Researcher: The target is a bacterial DUF3883 domain-containing protein.

Target sequence: MSKRPEITKMLSLSIRRHINQRNDPRIYWAAEVTFDYGTSNAIRVDFMRFKPVNNTISGIEKGDFYCYEVKSSVEDFHSKNGHNFIGDFNYYVMTENVYRQVKNEIPYKVGVYVPGQKNCRGDWYELRSVKKAARKDRKRSVSEMLLMMFRSAAREIV

Starting minibinder: MRRLKRLLEAQLRTTKNPRIRSFIKLLLIVLDYIDSSSDDDDDDDSSRRDIAAIDEEMEAALAQ

Predicted starting complex, target first:
């Protein structure tokens, strides 16, 4: 078994724990969110989190989308997939070793999380911010982002 | 749009997952706002197009 699938699993569990906050139902998130499905412009985002200001329409419209892309190796980072940063704040999630190798190639506005302290009960790590994300002007509407997030989250209903 | 809202309301009555229930409630807030403002033709056009495209995808997913 190669190390790359194990690293991807570890990073994915770690980001899930980072955004899920111990299964708090007030945290709106989804994995594997697809946009423009069935077209040549289709994209997939590994993890998305939405944080409204409050649950009014004004607070929802002013809310922030956080997008995360897991990069398990330098080869993965250099592939064409997983660089669609469509959120208000956008991040790579990678090992510190990969980060050290690619840090000069990371877009200015994109942040980076790496594993820090290992959780004593699981095969996941507390994530540490090694590069801060800058706010990006989001092109897609709040309604499109939320509906596509829910479409992915709704797979749990089936 | 009315069909998507009905599907979400039905899902809210049946699903037990608190995270999914919370998400449905958030979506219904957004859909209710768009529906109530649909009487204004010019200002709602882009929102309606976004919702219409998504509506068909969501209906197909939920109908399974």
């Amino acid at each position: 078994m190669s190390k790359r699938p194990e690293i991807t699993k570890m990073l994915s569990l770690s980001i899930r724990r980072h955004i899920n906050q111990r299964n708090d139902p007030r945290i709106y998130w989804a994995a594997e969110v697809t946009f423009d499905y069935g077209t040549s412009n289709a994209i997939r985002v590994d993890f998305m989190r939405f944080k409204p200001v409050n649950n009014t329409i004004s607070g929802i419209e002013k809310g922030d989308f956080y997008c995360y892309e897991v990069k398990s190796s330098v080869e993965d980072f250099h592939s064409k997939n997983g660089h669609n940063f469509i959120g208000d704040f956008n991040y790579y999630v990678m090992t510190e070793n990969v980060y050290r190798q690619v840090k000069n190639e990371i877009p200015y506005k994109v942040g980076v999380y790496v594993p820090g302290q290992k959780n004593c009960r699981g095969d996941w790590y507390e994530l540490r911010s090694v590069k801060k994300a800058a706010r990006k002007d989001r092109k897609r509407s709040v309604s499109e982002m939320l509906l596509m997030m829910f479409r992915s989250a709704a797979r749990e209903i089936v | 749009m009315r069909r998507l809202k009905r599907l979400l309301e039905a899902q809210l009555r049946t699903t037990k997952n608190p995270r999914i229930r919370s998400f449905i409630k958030l979506l219904l807030i957004v859909l209710d706002y768009i529906d109530s403002s649909s009487d204004d033709d010019d200002d709602d056009d882009s929102s309606r197009r976004d919702i219409a495209a998504i509506d068909e995808e969501m209906e197909a997913a939920l109908a399974q």

Modeller: All structures and binding outcomes here are predictions, with no measurements behind them.

Researcher: What does F23→L do to the binder?

Modeller: F23, in the binder's second helix, rests against the target's Y28, M149, F150 and A153. Leucine is predicted to weaken binding greatly. The candidate has no reliable bound arrangement, so its contacts are unknown, but leucine may be unable to cover the surface that the ring does.

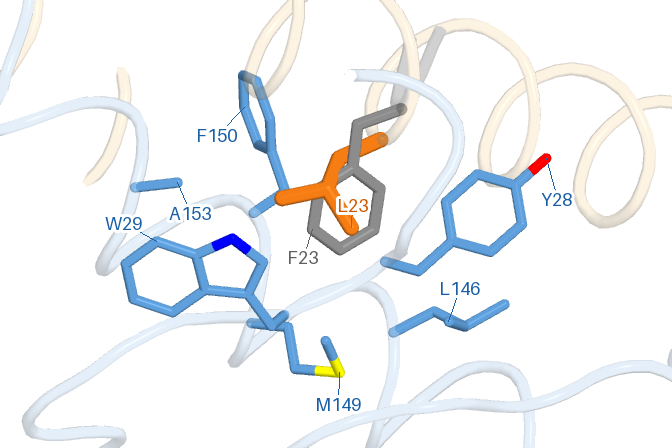
F23→L beside target Y28, W29, L146, M149, F150 and A153, with the old side chain gray, the new one orange and target residues blue. These views use one predicted model apiece and draw its polar contacts as dashes; the text goes by what most predictions agree on, which may be fewer bonds.

Researcher: And F23→A?

Modeller: This removes the same ring from the same target patch, and again the predicted loss is large. The binder cannot be placed with confidence. A methyl group presumably leaves too much space unfilled, and the starting design remains the baseline.

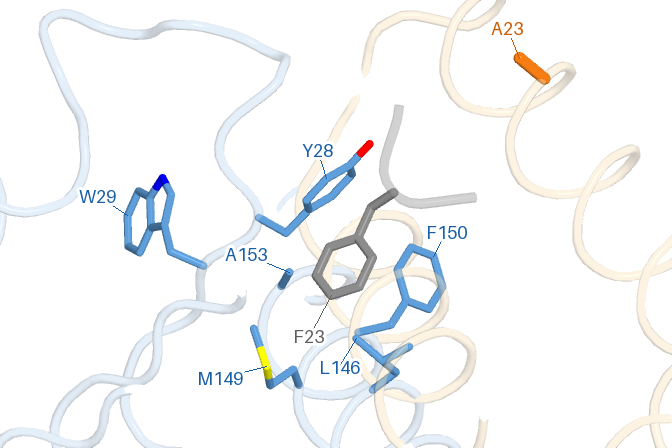
F23→A laid onto the earlier design's pose, near target Y28, M149, F150 and A153.

Researcher: What about A61→I, in the third helix?

Modeller: A61 only grazes the target's R151. The mutation is expected to help, and it joins the baseline. Isoleucine lightly touches both R151 and A154 on the target, so it may cover a little more surface, though such faint contacts are a thin explanation.

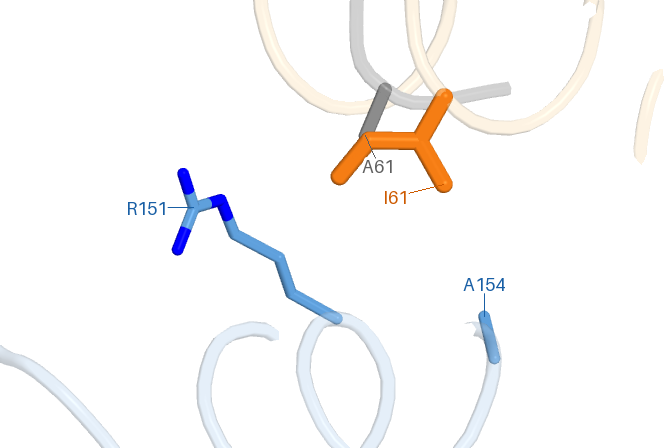
A61→I with target R151 and A154.

Researcher: How does N17→D fare?

Modeller: N17 lies in the loop before the binder's second helix, just within reach of target E156. Aspartate is expected to hurt badly and is dropped. No dependable pose emerges, but a negative charge next to that glutamate would plausibly be repelled where the neutral amide is not.

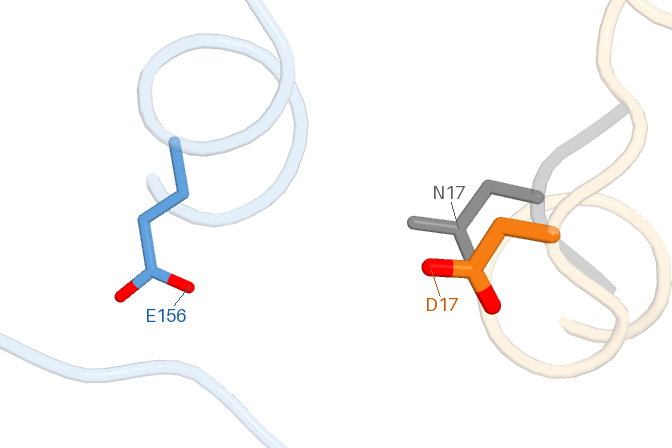
N17→D with target E156.

Researcher: What happens with Q11→Y + I54→V?

Modeller: Q11, in the first helix, lies against target I157, while I54, in the third, meets target L147 and M148. Predicted binding is about the same, so neither is kept. The tyrosine contacts target F150 instead, and the shorter valine only brushes L147. A gain could be offsetting a loss, or both mutations could be neutral.

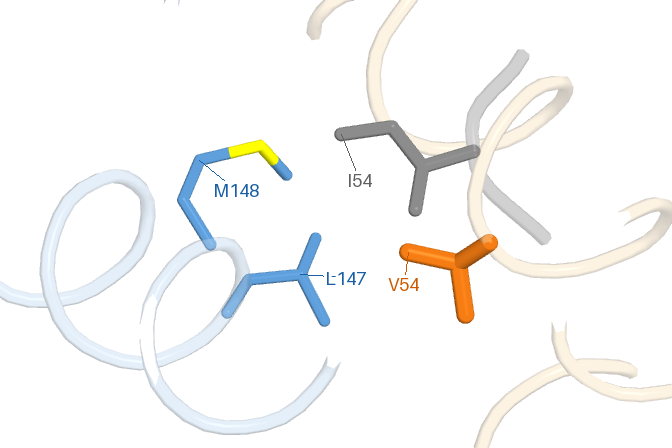
I54→V with target L147 and M148, the old binder laid onto the new pose.

Researcher: What does S22→T do?

Modeller: S22, in the second helix, hydrogen-bonds to the backbone of target P25. Threonine brings a large predicted loss, so serine stays. There is no trustworthy complex to inspect. The hydroxyl survives, which suggests that the trouble is branching close to the backbone, where it could crowd the target or strain the helix.

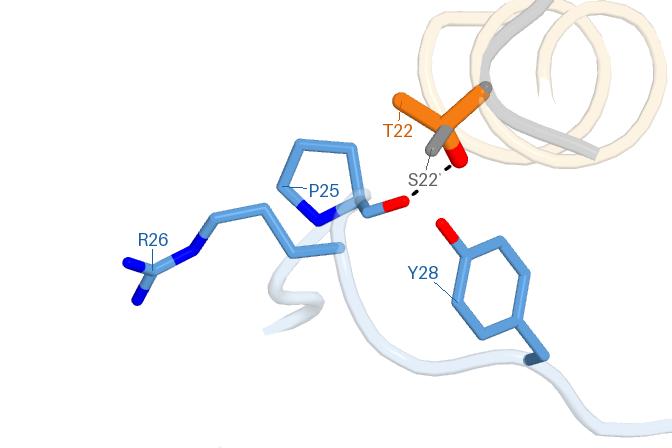
S22→T with target P25, R26 and Y28.

Researcher: And S22→R + D55→E?

Modeller: S22 has that hydrogen bond to target P25, while D55, in the third helix, has no lasting contact with the target. The pair is predicted to strengthen binding, and both are carried forward. Arginine lies against P25 without the hydrogen bond, and E55 still makes no steady contact. Binder I20 gains target E156, while binder P18 leaves P25. A flexible, helix-friendly side chain may fit where threonine does not, but neither mutation can be credited alone.

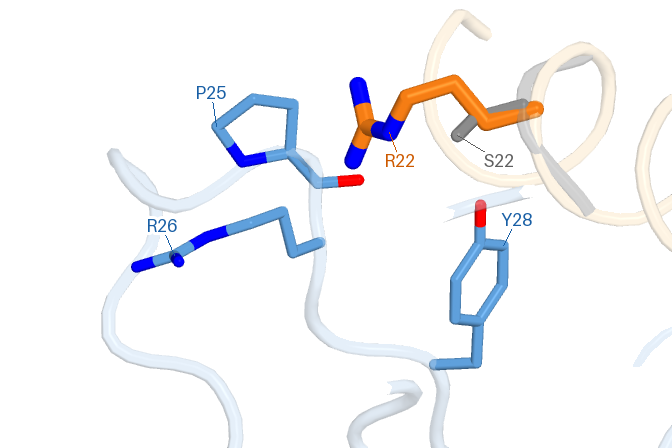
S22→R with target P25, R26 and Y28.

Researcher: What about D50→A?

Modeller: D50, in the third helix, touches target M148 and sits close to the similarly charged E144. Alanine gives a predicted gain and enters the baseline. It nestles against target L147 and M148, probably relieving repulsion while suiting those nonpolar neighbours. Nearby, binder I54 trades target M148 for F150, and binder M58 loses F150.

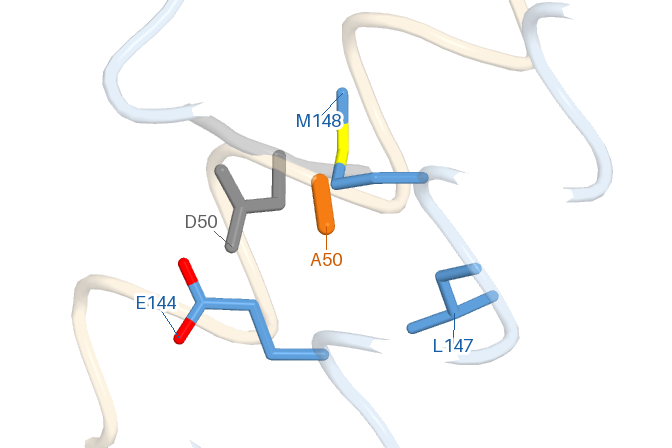
D50→A with target E144, L147 and M148.

Researcher: How does S47→A compare?

Modeller: S47, early in the third helix, makes only glancing contact with target L147. The prediction is essentially unchanged, and serine is retained. Alanine is just as peripheral, suggesting that the hydroxyl contributes little.

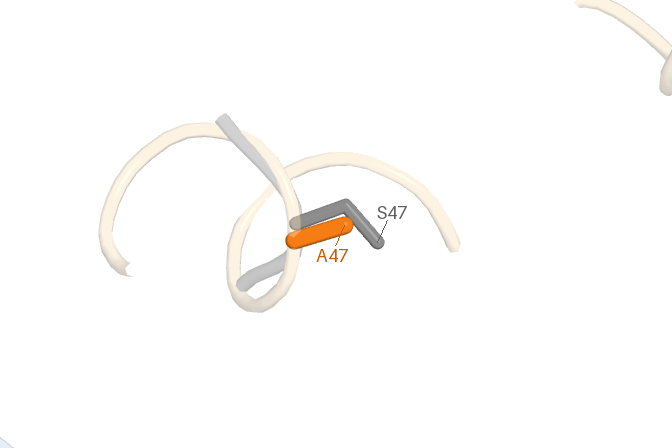
S47→A, with no target residue close enough to be drawn.

Researcher: What comes of V30→P + A53→M?

Modeller: V30, in the second helix, sits against target I60 and S143. A53, in the third, skims target Y37, M148 and R151. This candidate is predicted to weaken binding sharply and is set aside. Proline only grazes target I57 and I60, while methionine settles against Y37. Binder I29 gains target T56, but binder I20, L26 and L27 lose target E156, L146 and L147, respectively. Proline lacks the backbone NH that a helix uses for hydrogen bonding, so distortion is a likely cause, although methionine may share the blame.

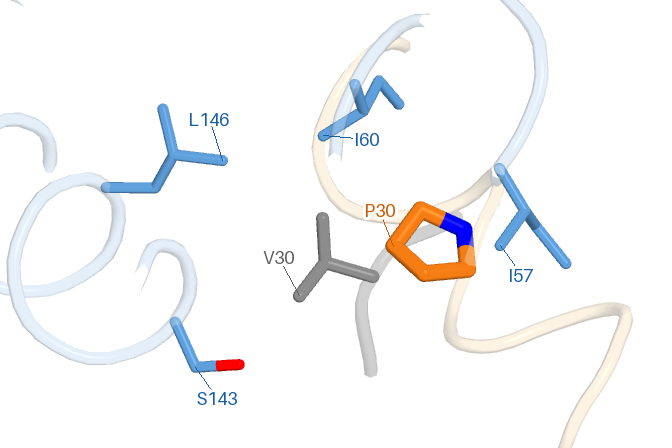
V30→P with target I57, I60, S143 and L146.

Researcher: And E57→D?

Modeller: E57, in the third helix, leans on target R151 and forms salt bridges with both R151 and R155. Aspartate is expected to help, making this the new baseline. It keeps the packing and salt bridge with R151 but gives up R155. Binder A53 now rests on R151 too, while binder I61 loses target A154. The shorter acid may let the helix settle around R151, though the contacts do not clearly explain the gain.

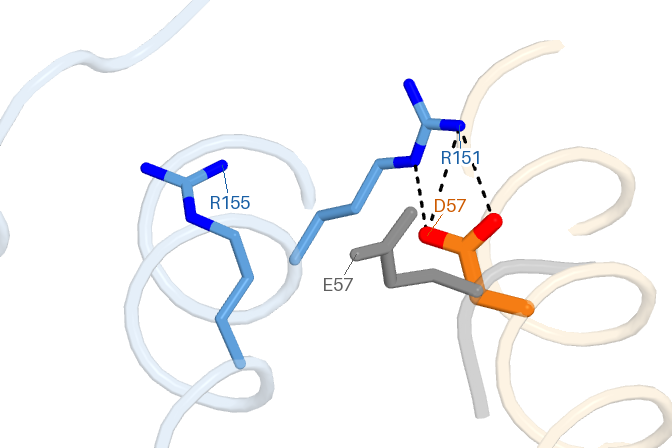
E57→D with target R151 and R155.

Researcher: What does D35→E do?

Modeller: D35, in the second helix, has no persistent partner on the target. Predicted binding stays level, and the baseline stands. Glutamate finds no partner either, as might be expected when the same charge is kept away from the interface.

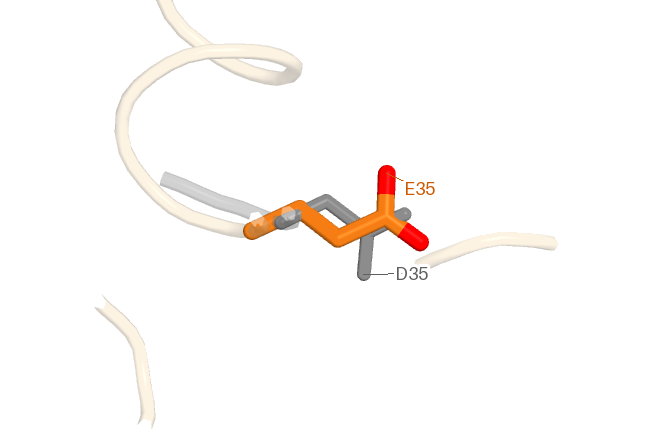
D35→E, with no target residue near enough to show.

Researcher: What about F23→G?

Modeller: The baseline's F23 still spans target Y28, M149, F150 and A153. Glycine is expected to hurt greatly and is rejected. It retains only faint contact with Y28 and F150. Binder R19 gains target Y28, and binder R22 swaps its packing for hydrogen bonds to the backbone of target P25 and R26. However, binder N17 loses a hydrogen bond to target E156, and binder L26 loses target L146. The new contacts apparently cannot make up for an emptied hydrophobic site, and glycine may also loosen the helix.

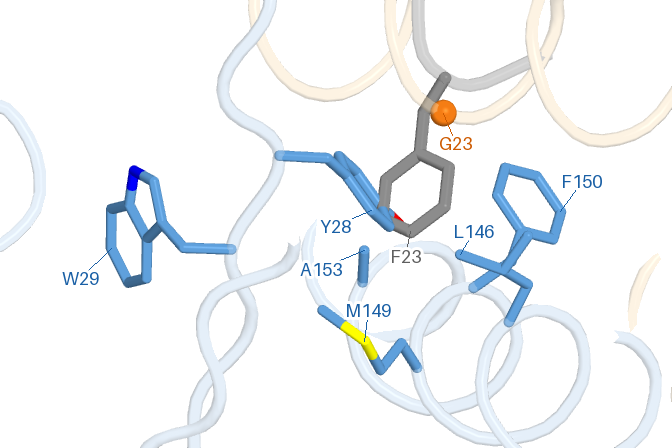
F23→G with target Y28, M149, F150 and A153.

Researcher: How does V30→A fare?

Modeller: In the baseline, V30 rests on target I60. Alanine makes no appreciable difference to predicted binding and is not adopted. It still reaches I60, and binder I29 gains target T56, while binder L26 and L27 lose target L146. Valine's bulk therefore seems dispensable, which fits the idea that proline poses a backbone problem.

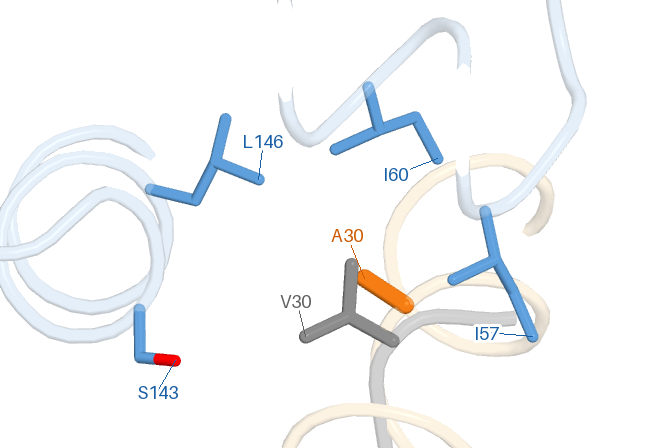
V30→A with target I57, I60, S143 and L146.

Researcher: What happens with F23→G + A53→I?

Modeller: F23 occupies its site between target Y28, M149, F150 and A153, and binder A53 lies against target R151. The predicted loss is large, so the baseline holds. Glycine scarcely reaches Y28 and F150, and isoleucine only skims target Y37 and R151. Among other shifts, binder N17 loses its hydrogen bond to target E156, binder I20 loses target A153, and binder R19 approaches the like charge of target R16. Glycine alone is enough for a large loss, so isoleucine offers no evident rescue, and its own effect is unclear.

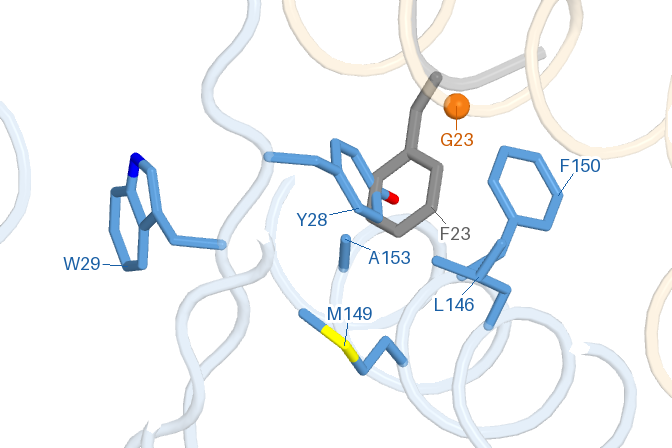
F23→G in the paired candidate, with target Y28, M149, F150 and A153.

Researcher: And A50→M?

Modeller: A50 contacts target L147 and M148. Methionine is predicted to bind about equally well, so alanine stays. The longer side chain keeps both contacts and reaches target E144, which binder S46 no longer touches. With two such different nonpolar residues performing alike, being rid of the aspartate probably matters more than size.

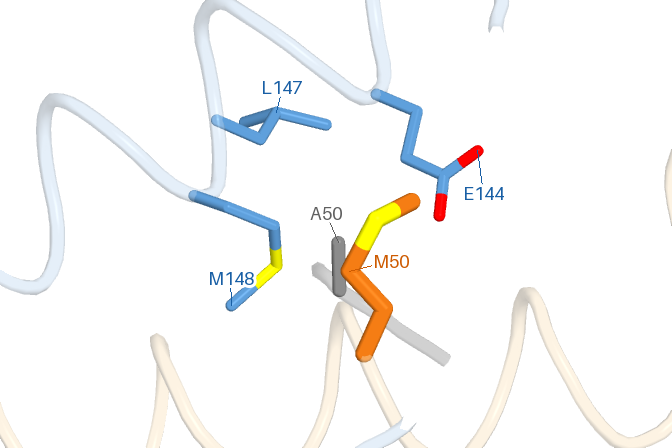
A50→M with target E144, L147 and M148.

Researcher: What does F23→M do?

Modeller: It replaces the ring lying against target Y28, M149, F150 and A153. Methionine is predicted to weaken binding and is not kept. It holds on to M149, F150 and A153 but misses Y28. Binder N17, L27 and A50 also lose their contacts with target E156, L146 and M148, respectively. Its flexible chain may fill the site better than leucine, alanine or glycine, which would explain the milder loss, yet it lacks the ring's breadth.

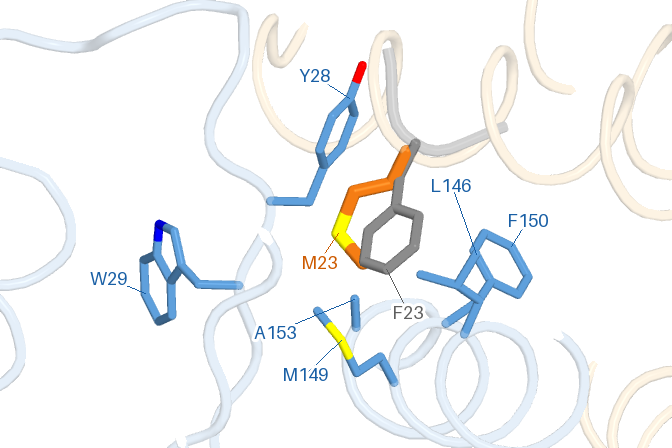
F23→M with target Y28, M149, F150 and A153.

Researcher: Which design comes out best overall?

Modeller: The baseline carrying S22→R + D50→A + D55→E + E57→D + A61→I. It shows a large predicted gain over the start, with a confidently modelled interface.

Final sequence: MRRLKRLLEAQLRTTKNPRIRRFIKLLLIVLDYIDSSSDDDDDDDSSRRAIAAIEEDMEAILAQ

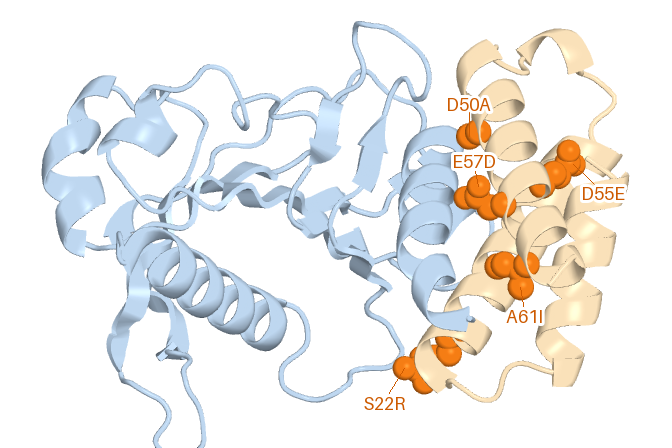
The whole final complex, with the target pale blue, the binder pale orange and side chains that differ from the start as orange spheres.

Researcher: So what does this target want from a binder?

Modeller: The predictions favor a hydrophobic face on the binder's second helix, centred on a phenylalanine at 23 that meets target Y28, M149, F150 and A153. Binder I20, I24, L26, L27, I29 and Y33 extend that face, though their roles rest on modelled contacts alone. Position 30 accepts valine or alanine.

At the polar edge, they favor neutral N17 on the binder, hydrogen-bonded to target E156, with which binder R19 forms a salt bridge. Binder position 22 accommodates serine, or arginine in the company of E55.

Along the third helix, they favor a nonpolar residue at 50 against target L147 and M148, aspartate at 57 paired with target R151, and isoleucine at 61, which ends up against target V158.

They argue against replacing the binder's ring at 23 with a smaller or nonaromatic side chain, putting aspartate at 17 or 50 beside the target's glutamates, using threonine at 22 and, probably, interrupting the second helix with proline.